Mutating a minibinder against an HTH cro/C1-type domain-containing protein

The target was an HTH cro/C1-type domain-containing protein from Betaproteobacteria.

Target sequence: MSSKPEVWGVPPGFGQRLKEERTRLGKSQVEFAQAGGVGRLSQIQYEGETTSPTTRYLSGIAKVGADLTYLLLGARSNIAKLTLAQEERIERLAFDLVENYAKTQPGGQLGAESRHILYRVFRSSLMQVEAGALPADFDPASLIPSYQVTSIQE

Starting binder: DISSSEEEELRKIAKDKAAELFKKFVEEGKPSDEDMLIFHLLIILAYGPINPENFESLAKFLLQ

Here is the predicted structure of the unmutated complex.
């Protein structure tokens, strides 16, 4: 099974950027392939752009720190590092968004697992705004089709 | 090489797919790391400021 039918080509330059990310992370081809759940041959082929990876591979290398925005879009985050205050602000906003959503639920309550999922989604989207992958005026409430009770106001 | 109209339609498809996946997350719990990645890439495709070449590539990767 060579090329995957459900995976088409990646953006031009993906293979070079993949090699750059692996090298930046200090990983061998074997180690990076293991992180992506594939063998060394597949890693060589991805870096050479002779076959295309899957989302499973991408999610695996992201766990070891690969910058998927760079790999797929060619643009690194303009935010080299958030300050502690910025991270705390994002986390507080994500928490507030979860609470606002929970108030729309029957009895104004939401279980702990659902709260954690929403927190991950909101925090990640707010980080993506800071990274430039989403518009600066992106409204995280847009992520919730049933989140109709309030708009998030500045 | 897609038109503005085609791009707008693809962004709407990405938005709709992200919404369905979000609904799955809330209803089933325990989203896989792969599903979370797909969700965030769909959000970037739907709403992100992406140049046309990268947009077409990402759309083909995600929406096939």
């Amino acid at each position: 099974m060579s090329s995957k039918p459900e995976v088409w080509g990646v953006p031009p330059g993906f293979g070079q950027r993949l090699k750059e990310e692996r090298t930046r992370l200090g990983k061998s081809q074997v180690e990076f392939a293991q992180a992506g759940g594939v063998g060394r041959l597949s890693q060589i082929q991805y870096e050479g752009e002779t076959t295309s990876p899957t989302t499973r591979y991408l999610s695996g290398i992201a766990k070891v720190g690969a910058d998927l925005t760079y790999l797929l879009l060619g643009a690194r985050s303009n935010i080299a590092k958030l300050t502690l205050a910025q991270e705390e602000r994002i986390e507080r906003l994500a928490f507030d968004l979860v609470e606002n959503y929970a108030k729309t639920q029957p009895g104004g309550q939401l279980g702990a697992e659902s709260r954690h999922i929403l927190y991950r989604v909101f925090r990640s989207s707010l980080m993506q705004v800071e990274a430039g992958a989403l518009p600066a005026d992106f409204d995280p409430a847009s992520l919730i089709p049933s989140y109709q009770v309030t708009s998030i106001q500045e | 090489d897609i038109s503005s109209s085609e791009e707008e339609e693809l962004r709407k498809i990405a938005k709709d797919k992200a919404a369905e996946l979000f609904k799955k997350f809330v209803e089933e719990g325990k989203p896989s790391d792969e599903d979370m990645l797909i969700f965030h890439l769909l959000i970037i495709l739907a709403y992100g400021p992406i140049n046309p070449e990268n947009f077409e590539s990402l759309a083909k990767f995600l929406l096939q």

All structures and binding effects were predicted by computer, and none was measured.

Candidate 1. In terms of predicted binding, Ile43Pro with Ser57Ala was a step backward from the parent (the best design so far, here the starting binder). In binder helix 2, Ile43 had packed against target Leu134 and Leu143, whereas proline kept only Leu143. In helix 3, alanine preserved serine's contact with target Pro11. Proline, which also tends to disturb helices, was the likelier culprit, although this pair could not establish that.

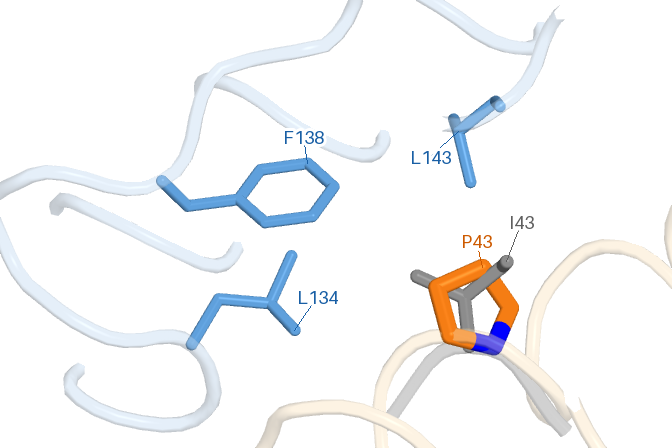
Ile43Pro beside target Leu134, Phe138 and Leu143, with the old side chain gray, the new one orange and target residues blue. Only one of the repeated predictions is pictured each time, with dashes for its possible hydrogen bonds; the text follows the consensus of the predictions, so the two can differ.

Candidate 2. Asp33Thr with Ile44Tyr rendered the binder far less potent in the prediction. In helix 2, Asp33 had formed salt bridges with target Lys63 and Arg120, and Ile44 had rested on target Gln128 and Ala133. Threonine lacks the charge and tyrosine is bulkier, so either could have done harm, but the complex was modelled too uncertainly to assign new contacts.

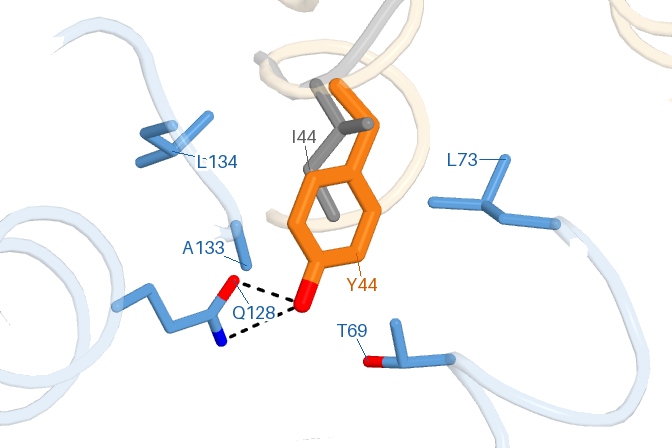
Ile44Tyr with target Leu73, Gln128, Ala133 and Leu134.

Candidate 3. With Leu37Phe and Leu58Ala, the complex was predicted to form about as readily as before. The new ring in helix 2 kept target Ser59 and Leu68 while exchanging target Leu58 for Ala62, apparently one hydrophobic fit for another. The binder's own residue 58, in helix 3, only grazed the target in either form. The parent was retained.

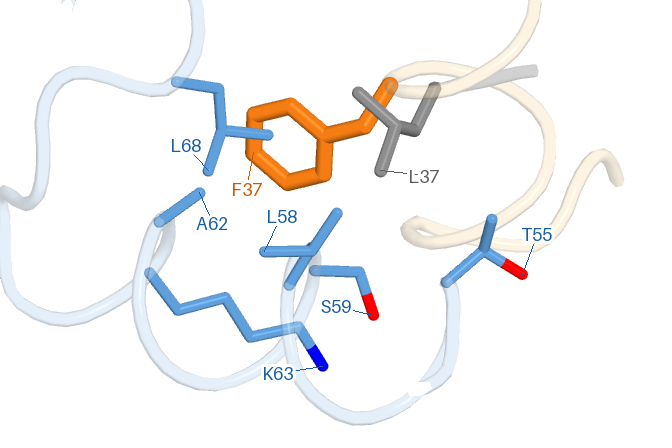
Leu37Phe with target Leu58, Ser59, Ala62 and Leu68.

Candidate 4. Val26Ile with Lys60Ser was expected to come out ahead of the parent. Residue 26 in helix 1 still brushed target Ser114, but traded light contacts with target Tyr101 and Leu118 for Ile117 and Tyr147. In helix 3, Lys60 had no lasting contact, while serine just reached target Trp8. Such faint contacts did not explain the gain or show which mutation supplied it. Both were carried forward in the new parent.

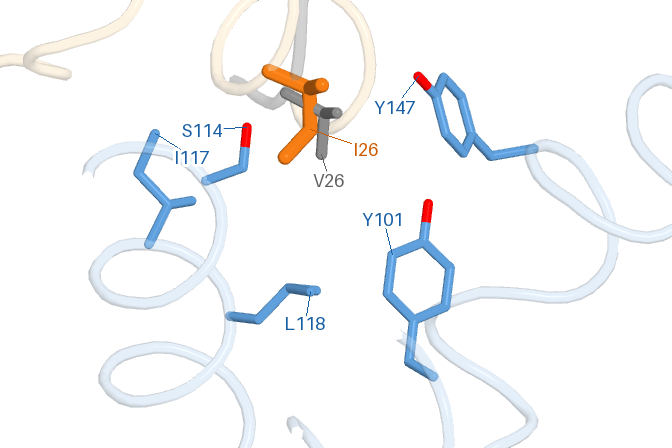
Val26Ile with target Tyr101, Ser114, Ile117, Leu118 and Tyr147.

Candidate 5. Ile43Pro alone made predicted binding weaker. Residue 43 again lost target Leu134 and kept Leu143, and a new backbone hydrogen bond from binder His40 to target Gln128 did not compensate. Proline was therefore harmful by itself, probably because it covers less of this hydrophobic patch and cannot donate a helical hydrogen bond.

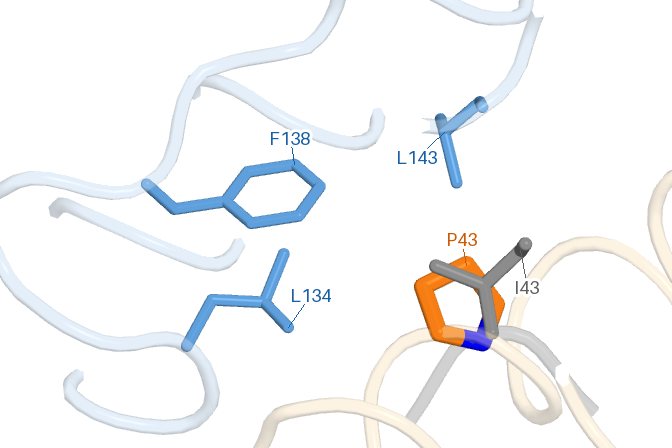
Ile43Pro with target Leu134, Phe138 and Leu143.

Candidate 6. For computed binding, His40Tyr with Gly48Tyr was a large step backward. His40 in helix 2 had hydrogen-bonded to target Ser124, whereas tyrosine lay against target Gln128. In the following loop, Tyr48 packed against target Leu73, Ala133 and Leu134, which glycine had at most skimmed, but binder Pro49 lost its hold on that Leu134. The lost hydrogen bond, crowding or a stiffer loop could each have contributed.

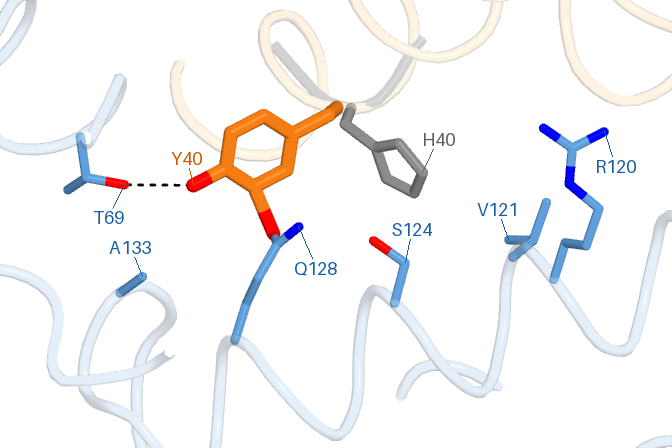
His40Tyr with target Val121, Ser124 and Gln128.

Candidate 7. Glu56Lys left the modelled binder neither more nor less potent. Neither side chain at this helix 3 position held a steady contact with the target, which probably explains why reversing the charge mattered so little. The mutation was not kept.

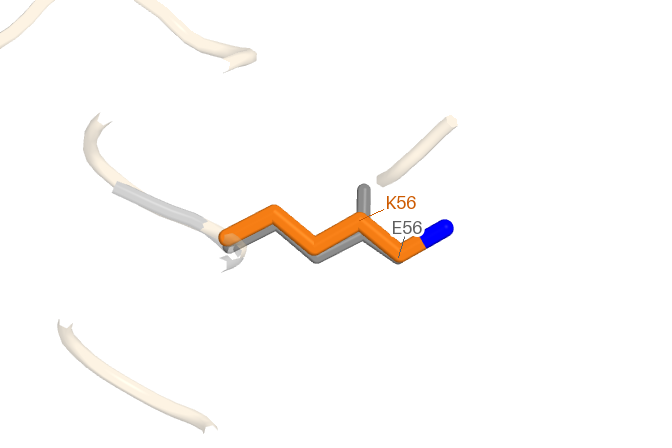
Glu56Lys, with no target residue near enough to draw.

Candidate 8. After Tyr47Leu, the complex was predicted to form much less readily. Both side chains packed against target Phe138 from the end of helix 2, so the contacts did not account for the loss. Leucine is shorter and has neither a ring nor a polar tip, and hydrophobicity alone was apparently insufficient here.

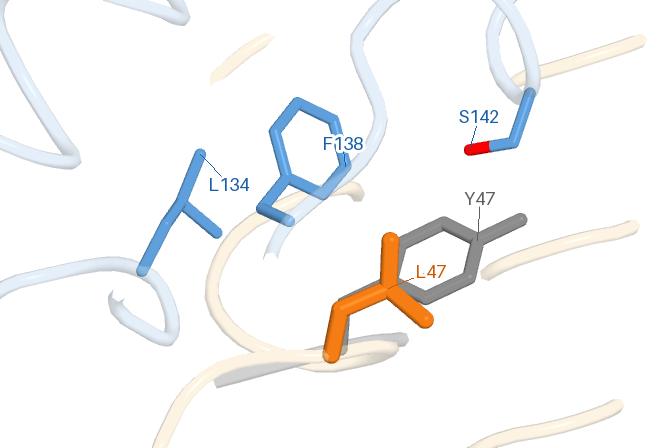
Tyr47Leu with target Leu134, Phe138 and Ser142.

Candidate 9. Lys23Ile with Glu34Ala was expected to finish level with the parent. In helix 2, Glu34 had hydrogen-bonded to target Thr55 and the backbone of target Arg56, while alanine merely grazed target Ser59. In helix 1, Ile23 settled against target Pro145, where lysine had only brushed target Tyr147. New packing may have offset the lost bonds, or those bonds may have been worth little. Neither mutation was kept.

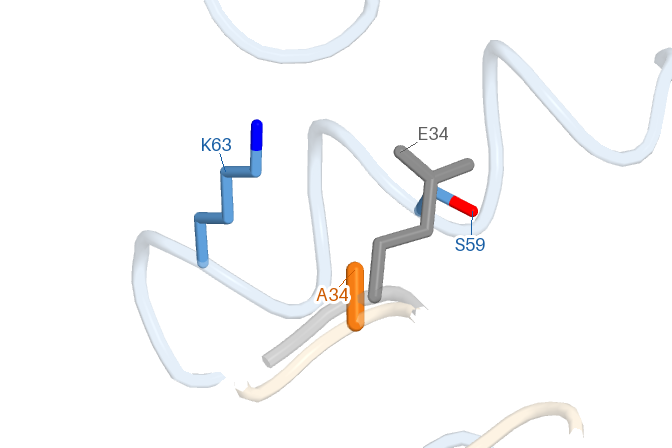
Glu34Ala with target Ser59 and Lys63, the old binder overlaid on the new pose.

Candidate 10. Glu34Ile with Phe61Arg made computed binding much weaker. Isoleucine gave up glutamate's hydrogen bonds and hardly reached target Thr55 and Arg56. In helix 3, Phe61 had covered target Gly9, Thr55 and Leu58, but arginine kept only Gly9. Since candidate 9 had tolerated losing Glu34, suspicion fell on swapping a hydrophobic ring for a charge, though neither change was isolated.

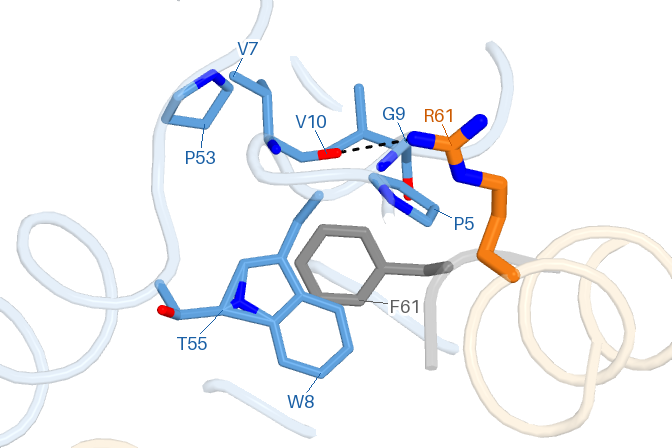
Phe61Arg with target Trp8, Gly9, Pro53 and Thr55.

Candidate 11. Phe22Gln with Glu34Phe was a major setback for predicted binding. In helix 1, polar glutamine kept target Val121 and reached Ile144, but lost the ring's contacts with target Leu118 and Tyr147. Phe34 abandoned glutamate's hydrogen bonds to lie against target Ser59 and Leu68. Meanwhile, binder Asp33 lost its salt bridge to target Lys63, and binder Leu37 and Leu41 lost packing, suggesting that the disturbance spread along helix 2.

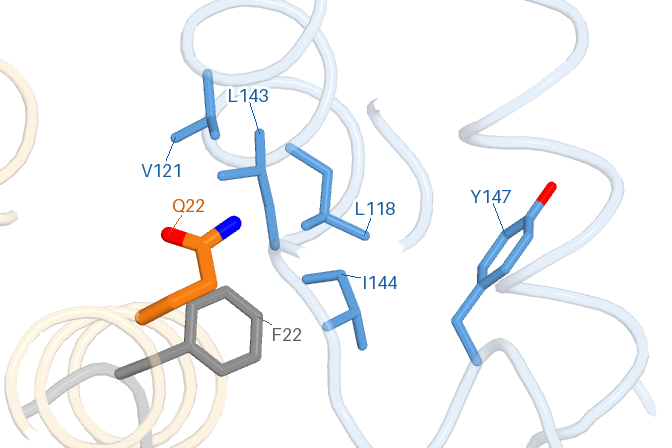
Phe22Gln with target Leu118, Val121, Ile144 and Tyr147.

Candidate 12. Pro31Arg rendered the binder less potent in the model. Arginine still met target Ile117 from the loop before helix 2, but binder His40 lost its hydrogen bond to target Ser124. Proline's rigidity may have helped to position the helix that follows.

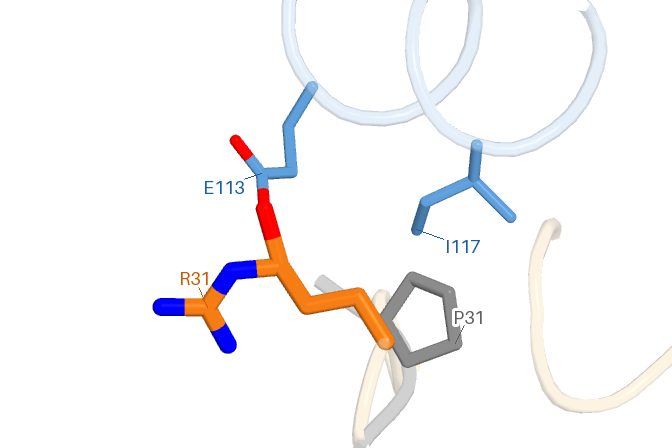
Pro31Arg with target Glu113 and Ile117, the old binder overlaid on the new pose.

Candidate 13. With Ile2Leu and Glu53Asp, the modelled complex formed about as readily as the parent's. Residue 2, in the N-terminal tail, had no stable target contact in either form. In helix 3, the shorter aspartate lost glutamate's contact with target Pro12, which seemed dispensable. The parent stayed unchanged.

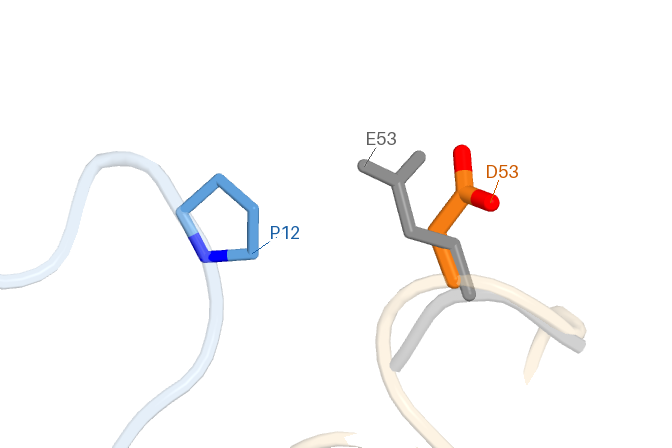
Glu53Asp with target Pro12.

Candidate 14. Ile43Gln with Ile44Glu was expected to fall far behind the parent. Gln43 lost target Leu134, and Glu44 lost target Leu73 while keeping Ala133. Both Glu44 and binder His40 formed hydrogen bonds to target Gln128. These probably could not repay the cost of stripping water from polar side chains and placing them on a largely hydrophobic surface.

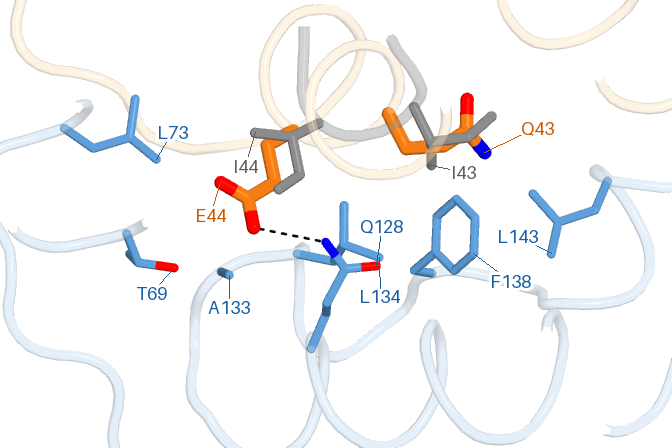
Ile43Gln and Ile44Glu with target Leu73, Gln128, Ala133, Leu134 and Leu143.

Candidate 15. Ile43Pro with Phe61Val made predicted binding much weaker. Proline retained both target Leu134 and Leu143 this time, but valine scarcely reached target Gly9, Thr55 and Leu58. The loss exceeded that from proline alone, suggesting that position 61 needed size as well as hydrophobicity.

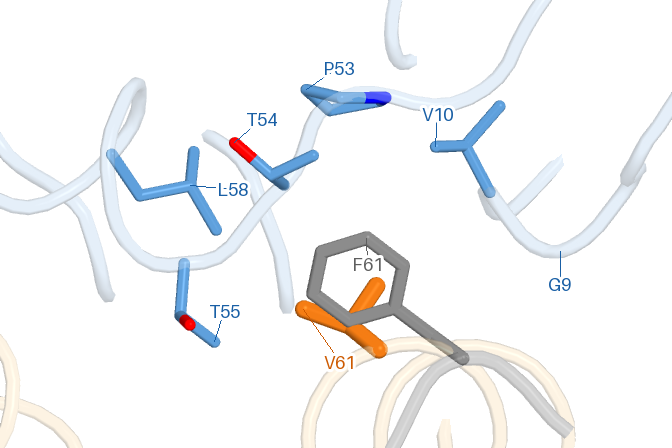
Phe61Val with target Gly9, Thr55 and Leu58.

Candidate 16. In terms of computed binding, Ser57Ala alone was neither a gain nor a loss. Alanine sat against target Pro11 as serine had, while binder Phe61 exchanged target Gly9 for Trp8. The hydroxyl seemed unnecessary, which supported blaming proline in candidate 1. The parent kept its serine.

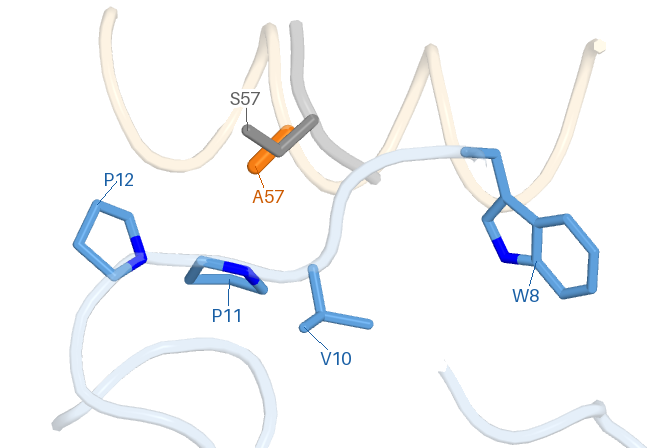
Ser57Ala with target Trp8, Val10, Pro11 and Pro12.

Candidate 17. Ile38Lys with Tyr47Gln left predicted potency about the same. In helix 2, lysine took over isoleucine's packing against target Thr55. Gln47 kept target Phe138 and added a hydrogen bond to target Ser142. Set beside Tyr47Leu, this suggested that a polar tip mattered more than a ring, although Lys38 may have compensated. Neither mutation was carried forward.

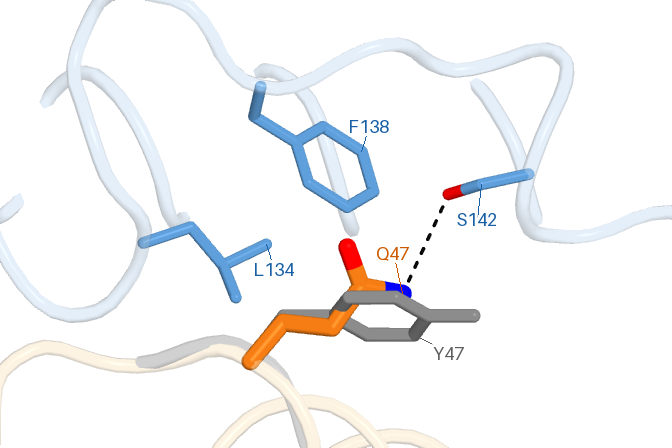
Tyr47Gln with target Leu134, Phe138 and Ser142.

Candidate 18. Upon Ala19Asp, the complex was predicted to form more readily. In the parent, this helix 1 alanine had only grazed target Ser146, whereas aspartate packed against target Pro145. Binder Lys15 gained a hydrogen bond to the backbone of target Ser142, and binder His40 and Ile44 gained packing with target Gln128 and Leu134, respectively. Aspartate may have steadied Lys15, one helical turn away, through their opposite charges. The mutation was kept.

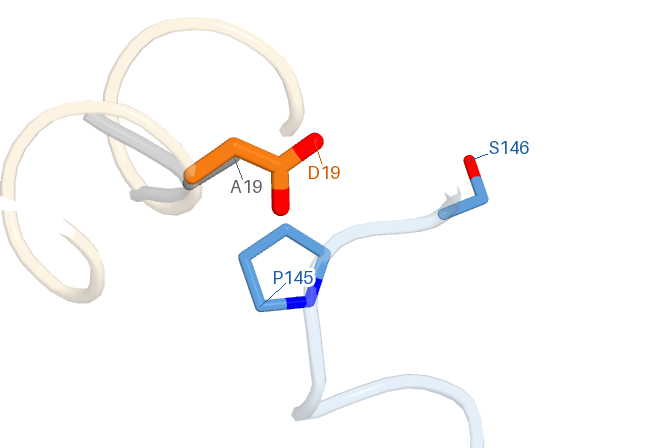
Ala19Asp with target Pro145 and Ser146.

The best design was candidate 18, carrying Ala19Asp, Val26Ile and Lys60Ser. It was predicted to bind far better than the starting binder, with a confidently modelled interface.

Final binder: DISSSEEEELRKIAKDKADELFKKFIEEGKPSDEDMLIFHLLIILAYGPINPENFESLASFLLQ

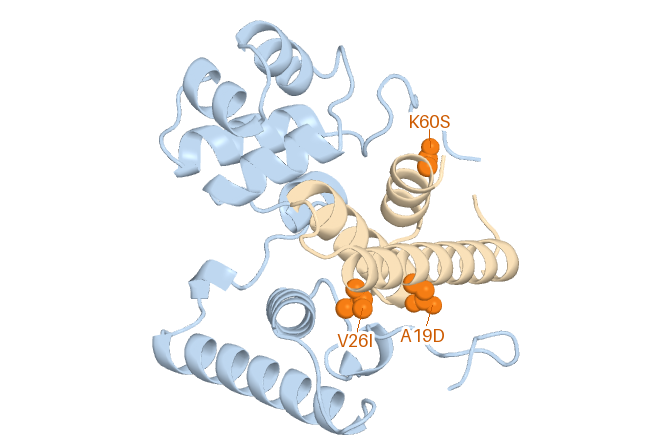
The whole final complex, with the target pale blue, the binder pale orange and side chains that differ from the start as orange spheres.

For this target, the predictions favor keeping a hydrophobic core centered on binder helix 2. Ile43 and Ile44 cover the patch around target Leu134, while position 37 accepts leucine or phenylalanine near target Leu68. Large rings on the flanking helices also appear preferred: Phe22 against target Leu118, and Phe61 against target Thr55 and Leu58. Around this core, the favored choices are Asp33 facing target Lys63 and Arg120, His40 near target Ser124, Pro31 in the loop, and a side chain with a polar tip at 47 beside target Phe138 and Ser142. The predicted gains came from peripheral positions, through Asp19 and through Ile26 together with Ser60.

The predictions disfavor proline at 43, arginine at 31 and leucine at 47. Based on paired mutations only, they also argue against polar replacements at 22, 43 and 44, a small or charged residue at 61, and added bulk at 34, 40, 44 or 48.